Nanobody variants against human SETD9

The target was human SET domain-containing protein 9 (SETD9), with this sequence: MPGRLLRGLWQRWRRYKYRFVPWIALNLSHNPRTLRYVPEESKDKVISDEDVLGTLLKVFQALFLNDFNKQSEILSMLPESVKSKYQDLLAVEHQGVKLLENRHQQQSTFKPEEILYKTLGFSVAQATSSLISAGKGVFVTKGLVPKGAVVSMYPGTVYQKYEPIFFQSIGNPFIFRCLDGVLIDGNDKGISKVVYRSCNGRDRLGPLKMSDSTWLTSEIHNPLAVGQYVNNCSNDRAANVCYQEFDVPAVFPIELKQYLPNIAYSYDKQSPLRCVVLVALRDINQGEELFSNYYTIVS

The starting nanobody, numbered sequentially rather than by an antibody scheme, was: QVQLQESGGGLVQPGGSLRLSCAASGFRFSYASMNWVRQAPEKGLEWVSAITSSGGDTYYKDSVKGRFTVSRDNAKNTLYLQMNSLKPEDAAQYYCAKVTENSLRFDYRGQGTQVTVSS

A model of the two together, with the target as the first chain:
Amino acid sequence: MPGRLLRGLWQRWRRYKYRFVPWIALNLSHNPRTLRYVPEESKDKVISDEDVLGTLLKVFQALFLNDFNKQSEILSMLPESVKSKYQDLLAVEHQGVKLLENRHQQQSTFKPEEILYKTLGFSVAQATSSLISAGKGVFVTKGLVPKGAVVSMYPGTVYQKYEPIFFQSIGNPFIFRCLDGVLIDGNDKGISKVVYRSCNGRDRLGPLKMSDSTWLTSEIHNPLAVGQYVNNCSNDRAANVCYQEFDVPAVFPIELKQYLPNIAYSYDKQSPLRCVVLVALRDINQGEELFSNYYTIVS
Amino acid sequence: QVQLQESGGGLVQPGGSLRLSCAASGFRFSYASMNWVRQAPEKGLEWVSAITSSGGDTYYKDSVKGRFTVSRDNAKNTLYLQMNSLKPEDAAQYYCAKVTENSLRFDYRGQGTQVTVSS
């Protein structure tokens, strides 16, 4: 009996050790957020994958149309099956003509957070955390977030279970571990930033981006892509969001991939792209800071 | 470092054909999407075509769709552009390109090859 319990713990460690050996060995003088993980008991999803997909498509579609003059160049390179989806939206008598006139007069696009509000009924943004000395946090800036809503996305480079993380793991508090061992490196600085940009350039097809890189900058285009700055809950700050894993389906619209804040480290297309969304556990009022319900490994 | 060398340009009459080649070295060619871009006098760089790392998907600027075909041979580290039904507006310096850290620019390109279409 005791050997069976120790063997189970050893097998769990063995399953992940090659992923974390440089992490552990090199982070002996760590900060307290060196690794996040989800307990296996937290496998249940709050909302369906279809609801996640539907929300992302709705937001990304609105972001795409908001900058339509730029997007028409991208559409011209795509198959007719894709272009035909926008023919009614290109109708020149009302929206198409007005968009062109606005471009000439005022560069009139709404800010991404305004598009989020118009689409989902709320907006989020990063700001100085309400926690003393915590740095950044994520806040509901406008509207009310209903229970079960997708509120944010965890950005970063996605490493499959068998892909090693080397130098980007050193002193990196923004590594997210999925239940199956997939890692997302949400660090917007240093080697992590360079790796993400390299992968984005690797997959870029002319003007068509296969992922969003603007989460690495001060002017993000996907306002959901701030999840790496959501702080953990504590005794004084109850959780109001959870992490939920989502695999991007193969049929995901190619013209909307530019808003996905994730990119695979490997160019190999054997596995779907993993994304992580943050889902509201309750109604969240305007002005509240988001706090996640996951445990942080403190080293 | 990354080296790209274009060839196969020349003078053709309208309606003629050319096949451009791009020899690549100094990086893992088979891992990267590749692009063709062109520059006519007094114009900026214009994107023409792209191909995924495997060669499974190809993309074209609308004005060349149906006339140009991009392909690659990953065993030879070579990118190709077959240009048919050439028009005077296709005359330009043609470059193959790889993007890395700055997605708004093509960070690596060769010296280019000139395509001239006589009227």

Nothing was tested at the bench, so every structure and every effect on binding here is a computed prediction.

The first variant put glutamate in place of Ala32, in the binder's CDR1, where alanine only grazed the target's Arg202. Against the starting design, our initial baseline, this was computed to be strongly unfavorable. The nanobody could no longer be placed on the target with confidence. An acid near an arginine sounds attractive, but perhaps this one could not reach a position that repaid the cost of shedding its water.

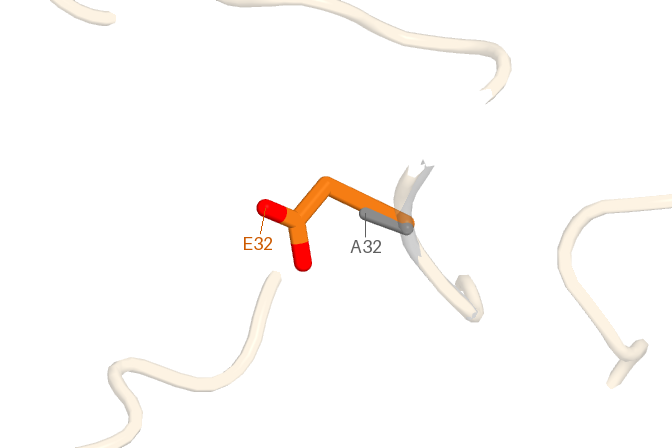
Glutamate in place of Ala32, with the old side chain gray and the new one orange; target residues, blue in the close-ups, are too distant to appear here. In every panel, a dashed line is a polar contact in that particular model; only those that persist from model to model count as bonds in the text.

Next came aspartate in place of Ala50, a CDR2 residue that rested against the target's Leu205. This edit was also computed to be highly unfavorable, and we kept the starting design. No reliable binding arrangement emerged, plausibly because a charged group was a poor partner for the greasy leucine side chain.

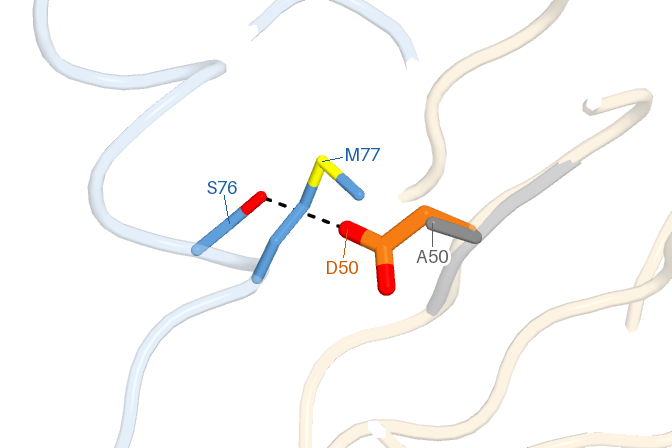
Aspartate in place of Ala50, with the old binder overlaid on the new pose, near the target's Ser76 and Met77.

We then had a pair of edits, leucine in place of Ser33 in CDR1 and valine in place of Thr52 in CDR2. The serine hydrogen-bonded to the backbone of the target's Arg202 and lay against Asp203, while the threonine touched the target's Leu205. Together they were computed to be strongly unfavorable, and the complex became uncertain. Leucine may have crowded a close approach between the backbones, but we could not separate its effect from that of valine.

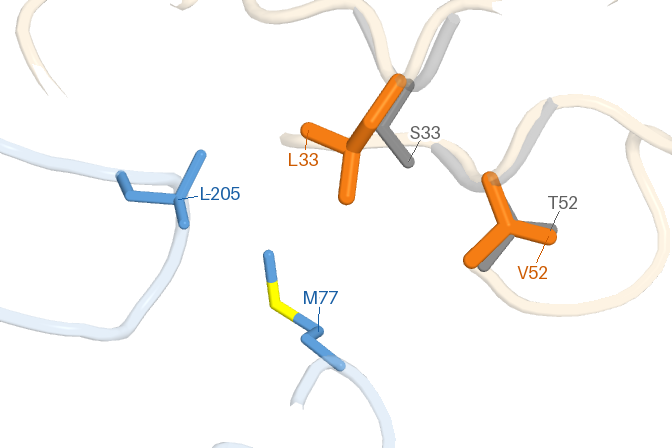
Leucine in place of Ser33 and valine in place of Thr52, overlaid in the new pose with the target's Met77 and Leu205.

Back in CDR1, the next variant had tyrosine in place of Ala32, the residue that just reached the target's Arg202. It was computed to be favorable and became the baseline. The tyrosine now lay against that arginine. A ring offers a broad surface for arginine's long side chain without bringing a charge of its own, which may explain why it fared so differently from glutamate.

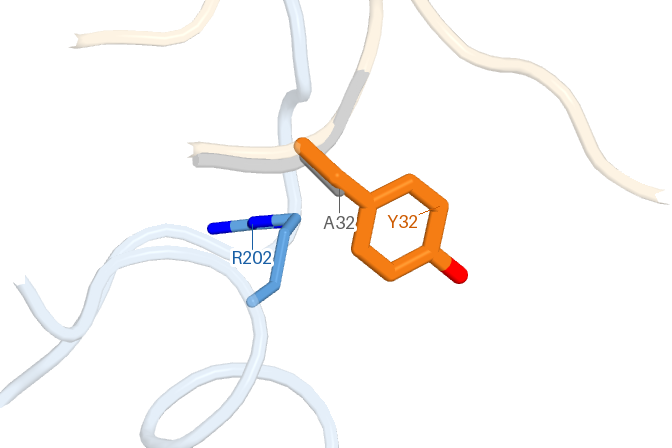
Tyrosine in place of Ala32, beside the target's Arg202.

With Tyr32 carried forward, we turned to tyrosine in place of Ala50, the CDR2 neighbor of the target's Leu205. Here the change was computed to be very unfavorable, leaving no dependable picture of the complex. Both an acid and a large ring had now done badly at this position, suggesting a tight space suited to a small, nonpolar side chain.

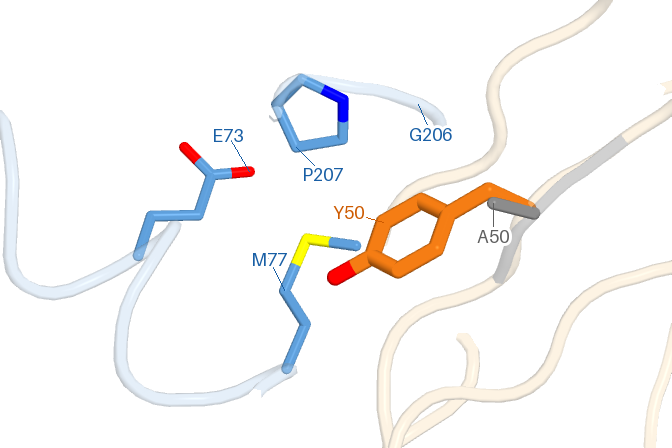
Tyrosine in place of Ala50, overlaid in the new pose with the target's Glu73, Met77, Gly206 and Pro207.

In CDR3, a variant put histidine in place of Val99, which leaned on the target's Arg204. The effect was computed to be about neutral, so the baseline stood. Histidine kept that contact, reached the target's Gly201 and hydrogen-bonded to the backbone of Gly206. Elsewhere, the binder's Ser33, Glu101 and Ser103 picked up contacts with the target's Leu205, Ser198 and Arg204, respectively. The contacts alone did not explain why all this brought no gain.

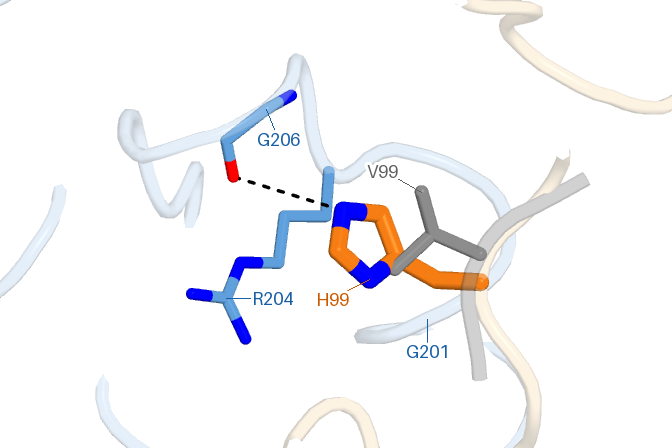
Histidine in place of Val99, with the target's Gly201, Arg204 and Gly206.

The following variant had tyrosine in place of Val99, again starting from valine's contact with the target's Arg204. This one was computed to be favorable, and Tyr99 joined Tyr32 in the baseline. The ring spread across the target's Gly201, Arg204 and Gly206, with a hydrogen bond to the Gly206 backbone, while the binder's Glu101 shifted from the target's Arg197 to Ser198. Glycines leave the backbone exposed, and a large ring probably covered that surface better than valine could.

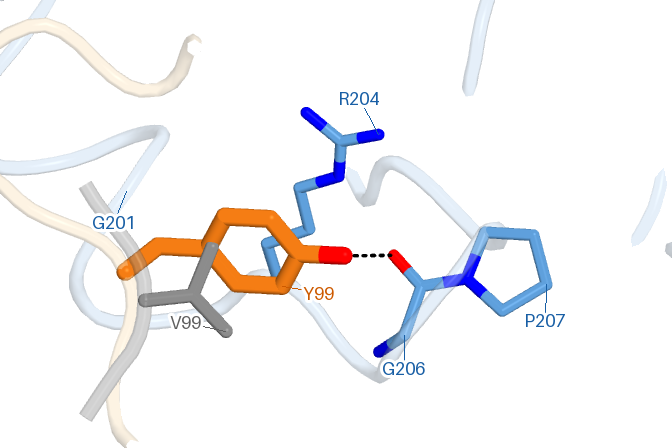
Tyrosine in place of Val99, with the target's Gly201, Arg204, Gly206 and Pro207.

Then came aspartate in place of Tyr99, together with aspartate in place of Asn102. The tyrosine covered the patch just described, and the asparagine, also in CDR3, made only glancing contact with the target's Arg197. The combination was computed to be unfavorable and was set aside. Asp99 retained only the target's Gly201, and Asp102 found no lasting partner. The binder's Glu101 left the target's Ser198 for a salt bridge with Arg204, to which the binder's Thr100 also hydrogen-bonded. Those additions apparently did not make up for the lost contacts, though neither edit could be blamed alone.

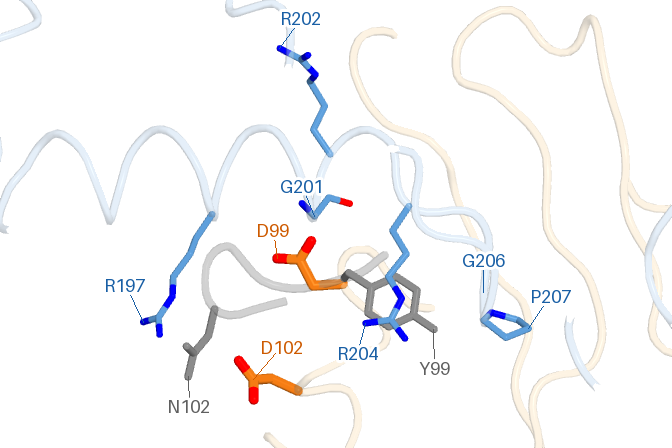
Aspartates in place of Tyr99 and Asn102, among target residues including Arg197, Gly201, Arg204 and Gly206.

Another variant paired tyrosine in place of Glu101 with aspartate in place of Asn102. In the baseline, the glutamate touched the target's Ser198 and the asparagine brushed Arg197. This pairing was computed to be favorable, and both edits were carried forward. Tyr101 lay along a helical stretch of the target, against Val194, Arg197 and Ser198. Asp102 formed a salt bridge with the target's Arg197, hydrogen bonds to Asn200 and Ser213, and another through its own backbone to Arg204. Notice that the same aspartate had found no partner in the previous variant. Its usefulness seemed to depend on its neighbors, so neither edit could take the credit alone.

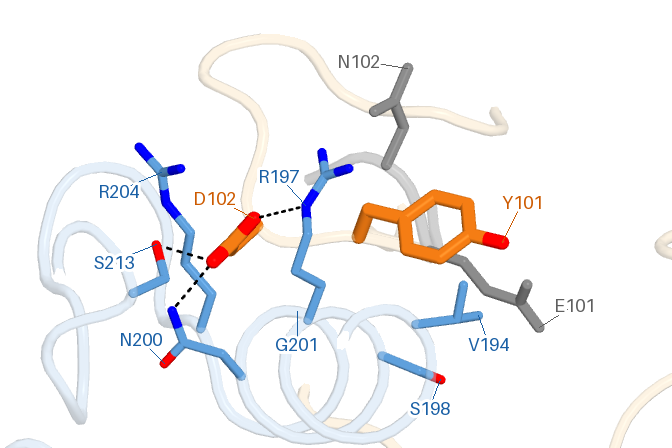
Tyrosine in place of Glu101 and aspartate in place of Asn102, overlaid in the new pose with target residues including Val194, Arg197, Ser198, Asn200 and Ser213.

On this baseline we looked at histidine in place of Tyr99, whose ring spanned the target's Gly201, Arg204 and Gly206. The swap was computed to make little difference, and tyrosine stayed. Histidine held on to Gly201 and Arg204 but let go of Gly206. Meanwhile, the binder's Tyr31 gained a hydrogen bond to the target's Tyr267, and the binder's Tyr59 lost touch with the target's Leu78. Histidine had earlier only matched valine, yet now it matched tyrosine, so the preferred ring may have depended on the surrounding loop.

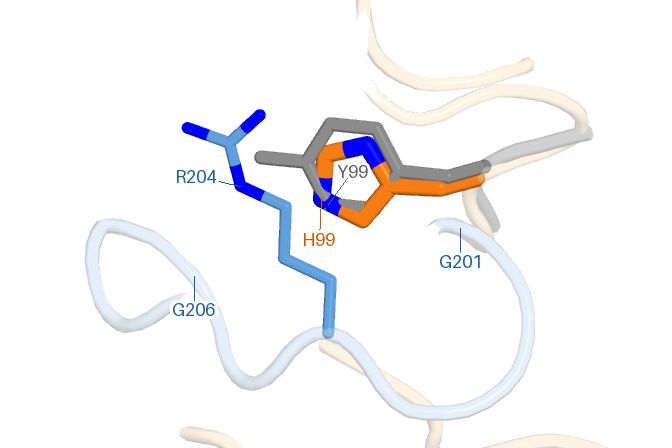
Histidine in place of Tyr99, with the target's Gly201, Arg204 and Gly206.

Further along CDR3 came aspartate in place of Leu104, which only skimmed the target's Arg204. The edit was computed to be favorable and entered the baseline. Aspartate made just faint contact with the target's Arg204 and Lys209, and the binder's Tyr59 slipped off the target's Leu78, so direct contacts did not account for the gain. Possibly a negative charge suited those basic neighbors better than a largely unused hydrophobic side chain.

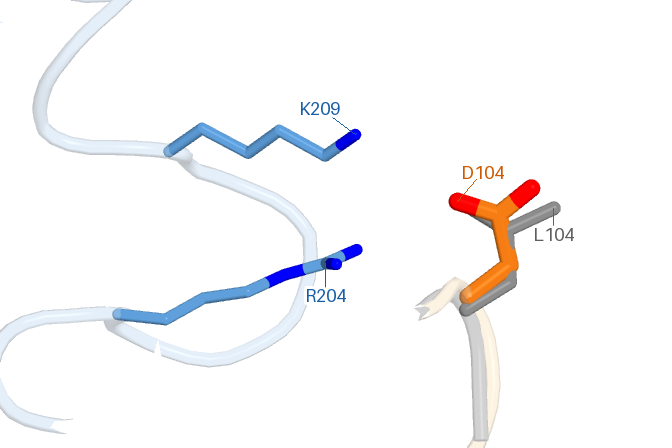
Aspartate in place of Leu104, near the target's Arg204 and Lys209.

We returned to CDR1 with tryptophan in place of Tyr31 and aspartate in place of Ser33. The tyrosine sat against the target's Tyr267, and the serine by now hydrogen-bonded to the backbones of the target's Arg202 and Asp203. This variant was computed to be unfavorable and was dropped. Tryptophan still met Tyr267. Asp33 kept the bond to Arg202 and touched the target's Leu205, but it lost the bond to Asp203 and brought its own charge close to that acid. Farther away, the binder's Asp62 approached the target's Glu80, and the binder's Lys65 lost its hydrogen bonds to the target. Repulsion between acids was a plausible cause, although the tryptophan could not be cleared.

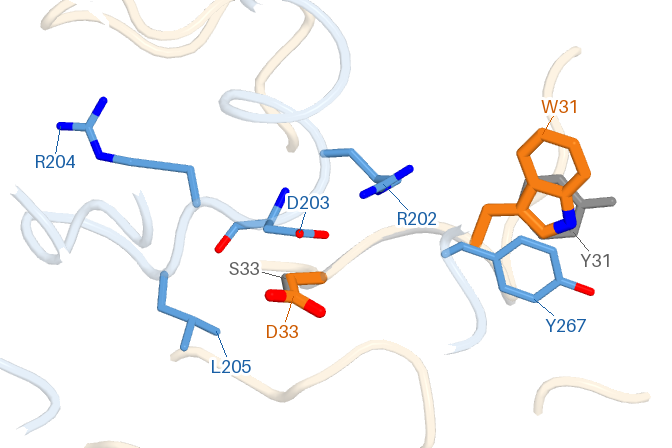
Tryptophan in place of Tyr31 and aspartate in place of Ser33, with the target's Arg202 through Leu205 and Tyr267.

Staying in CDR1, the next variant combined glutamine in place of Tyr32 with glutamate in place of Asn35. The tyrosine lay against the target's Arg202, and the asparagine hydrogen-bonded to the backbone of the target's Gly206. The pair was computed to be highly unfavorable, and we kept the baseline. The nanobody's position on the target was no longer trustworthy, so there were no new contacts to interpret. Losing the ring beside the arginine, putting a charge against the target's backbone, or both could have been responsible.

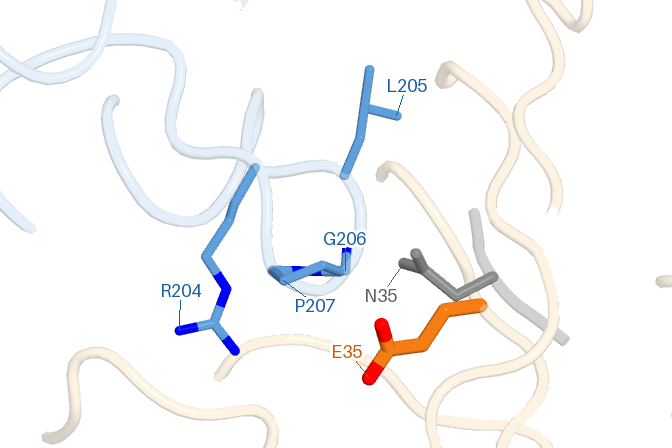
Glutamate in place of Asn35, with the target's Arg204, Leu205, Gly206 and Pro207.

Then we had arginine in place of Ser33, the serine that bonded to the target's backbone at Arg202 and Asp203. It was computed to be strongly unfavorable, leaving the baseline unchanged. Arginine preserved those bonds and reached the target's Leu205, but came near the like charge of the target's Lys269. Although the binder's Ser53 and Tyr99 gained hydrogen bonds, its Thr52, Tyr59 and Asp62 lost their respective contacts with the target's Leu205, Met77 and Ser76. Every variant with a larger residue at position 33 had fared worse, whatever its charge, which pointed toward limited room.

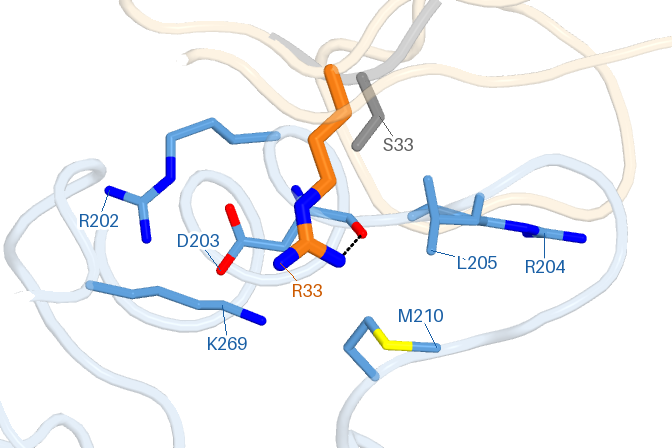
Arginine in place of Ser33, with target residues including Arg202, Asp203, Leu205 and Lys269.

The best design of the series carried Tyr32, Tyr99, Tyr101, Asp102 and Asp104, and it was computed to be far more favorable than the start, with a confidently predicted interface. Its sequence was: QVQLQESGGGLVQPGGSLRLSCAASGFRFSYYSMNWVRQAPEKGLEWVSAITSSGGDTYYKDSVKGRFTVSRDNAKNTLYLQMNSLKPEDAAQYYCAKYTYDSDRFDYRGQGTQVTVSS

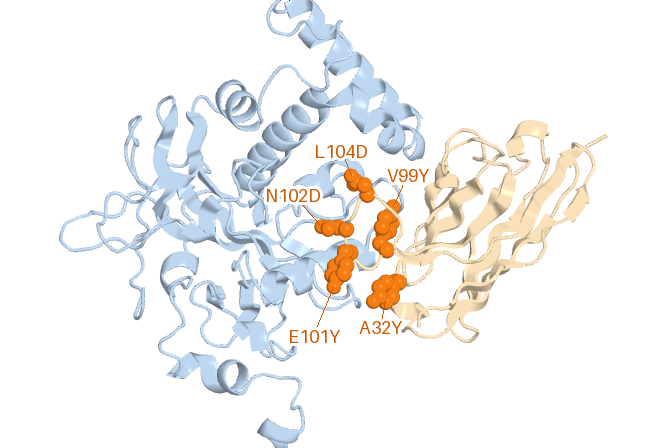
The whole final complex, with the target pale blue, the binder pale orange and the side chains that differ from the start as orange spheres.

So what does SETD9 want from a binder? The predictions favored a close fit along the target's stretch from Arg197 to Pro207, with aromatic rings beside its arginines. That meant the binder's Tyr32 against the target's Arg202, and its Tyr99 across the target's Gly201, Arg204 and Gly206, where histidine did about as well in the later loop. They also favored the binder's Tyr101 and Asp102, as a pair, around the target's Arg197, and an acid at binder position 104 near the target's Arg204 and Lys209. Around these, the best design kept its own Tyr31 on the target's Tyr267, its Asn35 bonded to the target's Gly206, its Trp47 and Tyr59 on the target's Met77, and its Asp62 paired with the target's Lys83.

At binder positions 33 and 50, the predictions favored staying small, with serine against the target's backbone and alanine against its Leu205. Bulk or charge at either was the clearest thing to avoid, along with glutamate at binder position 32. Acids at binder positions 35 and 99 also appeared only in unfavorable variants, though each came with another edit, so that warning was less certain.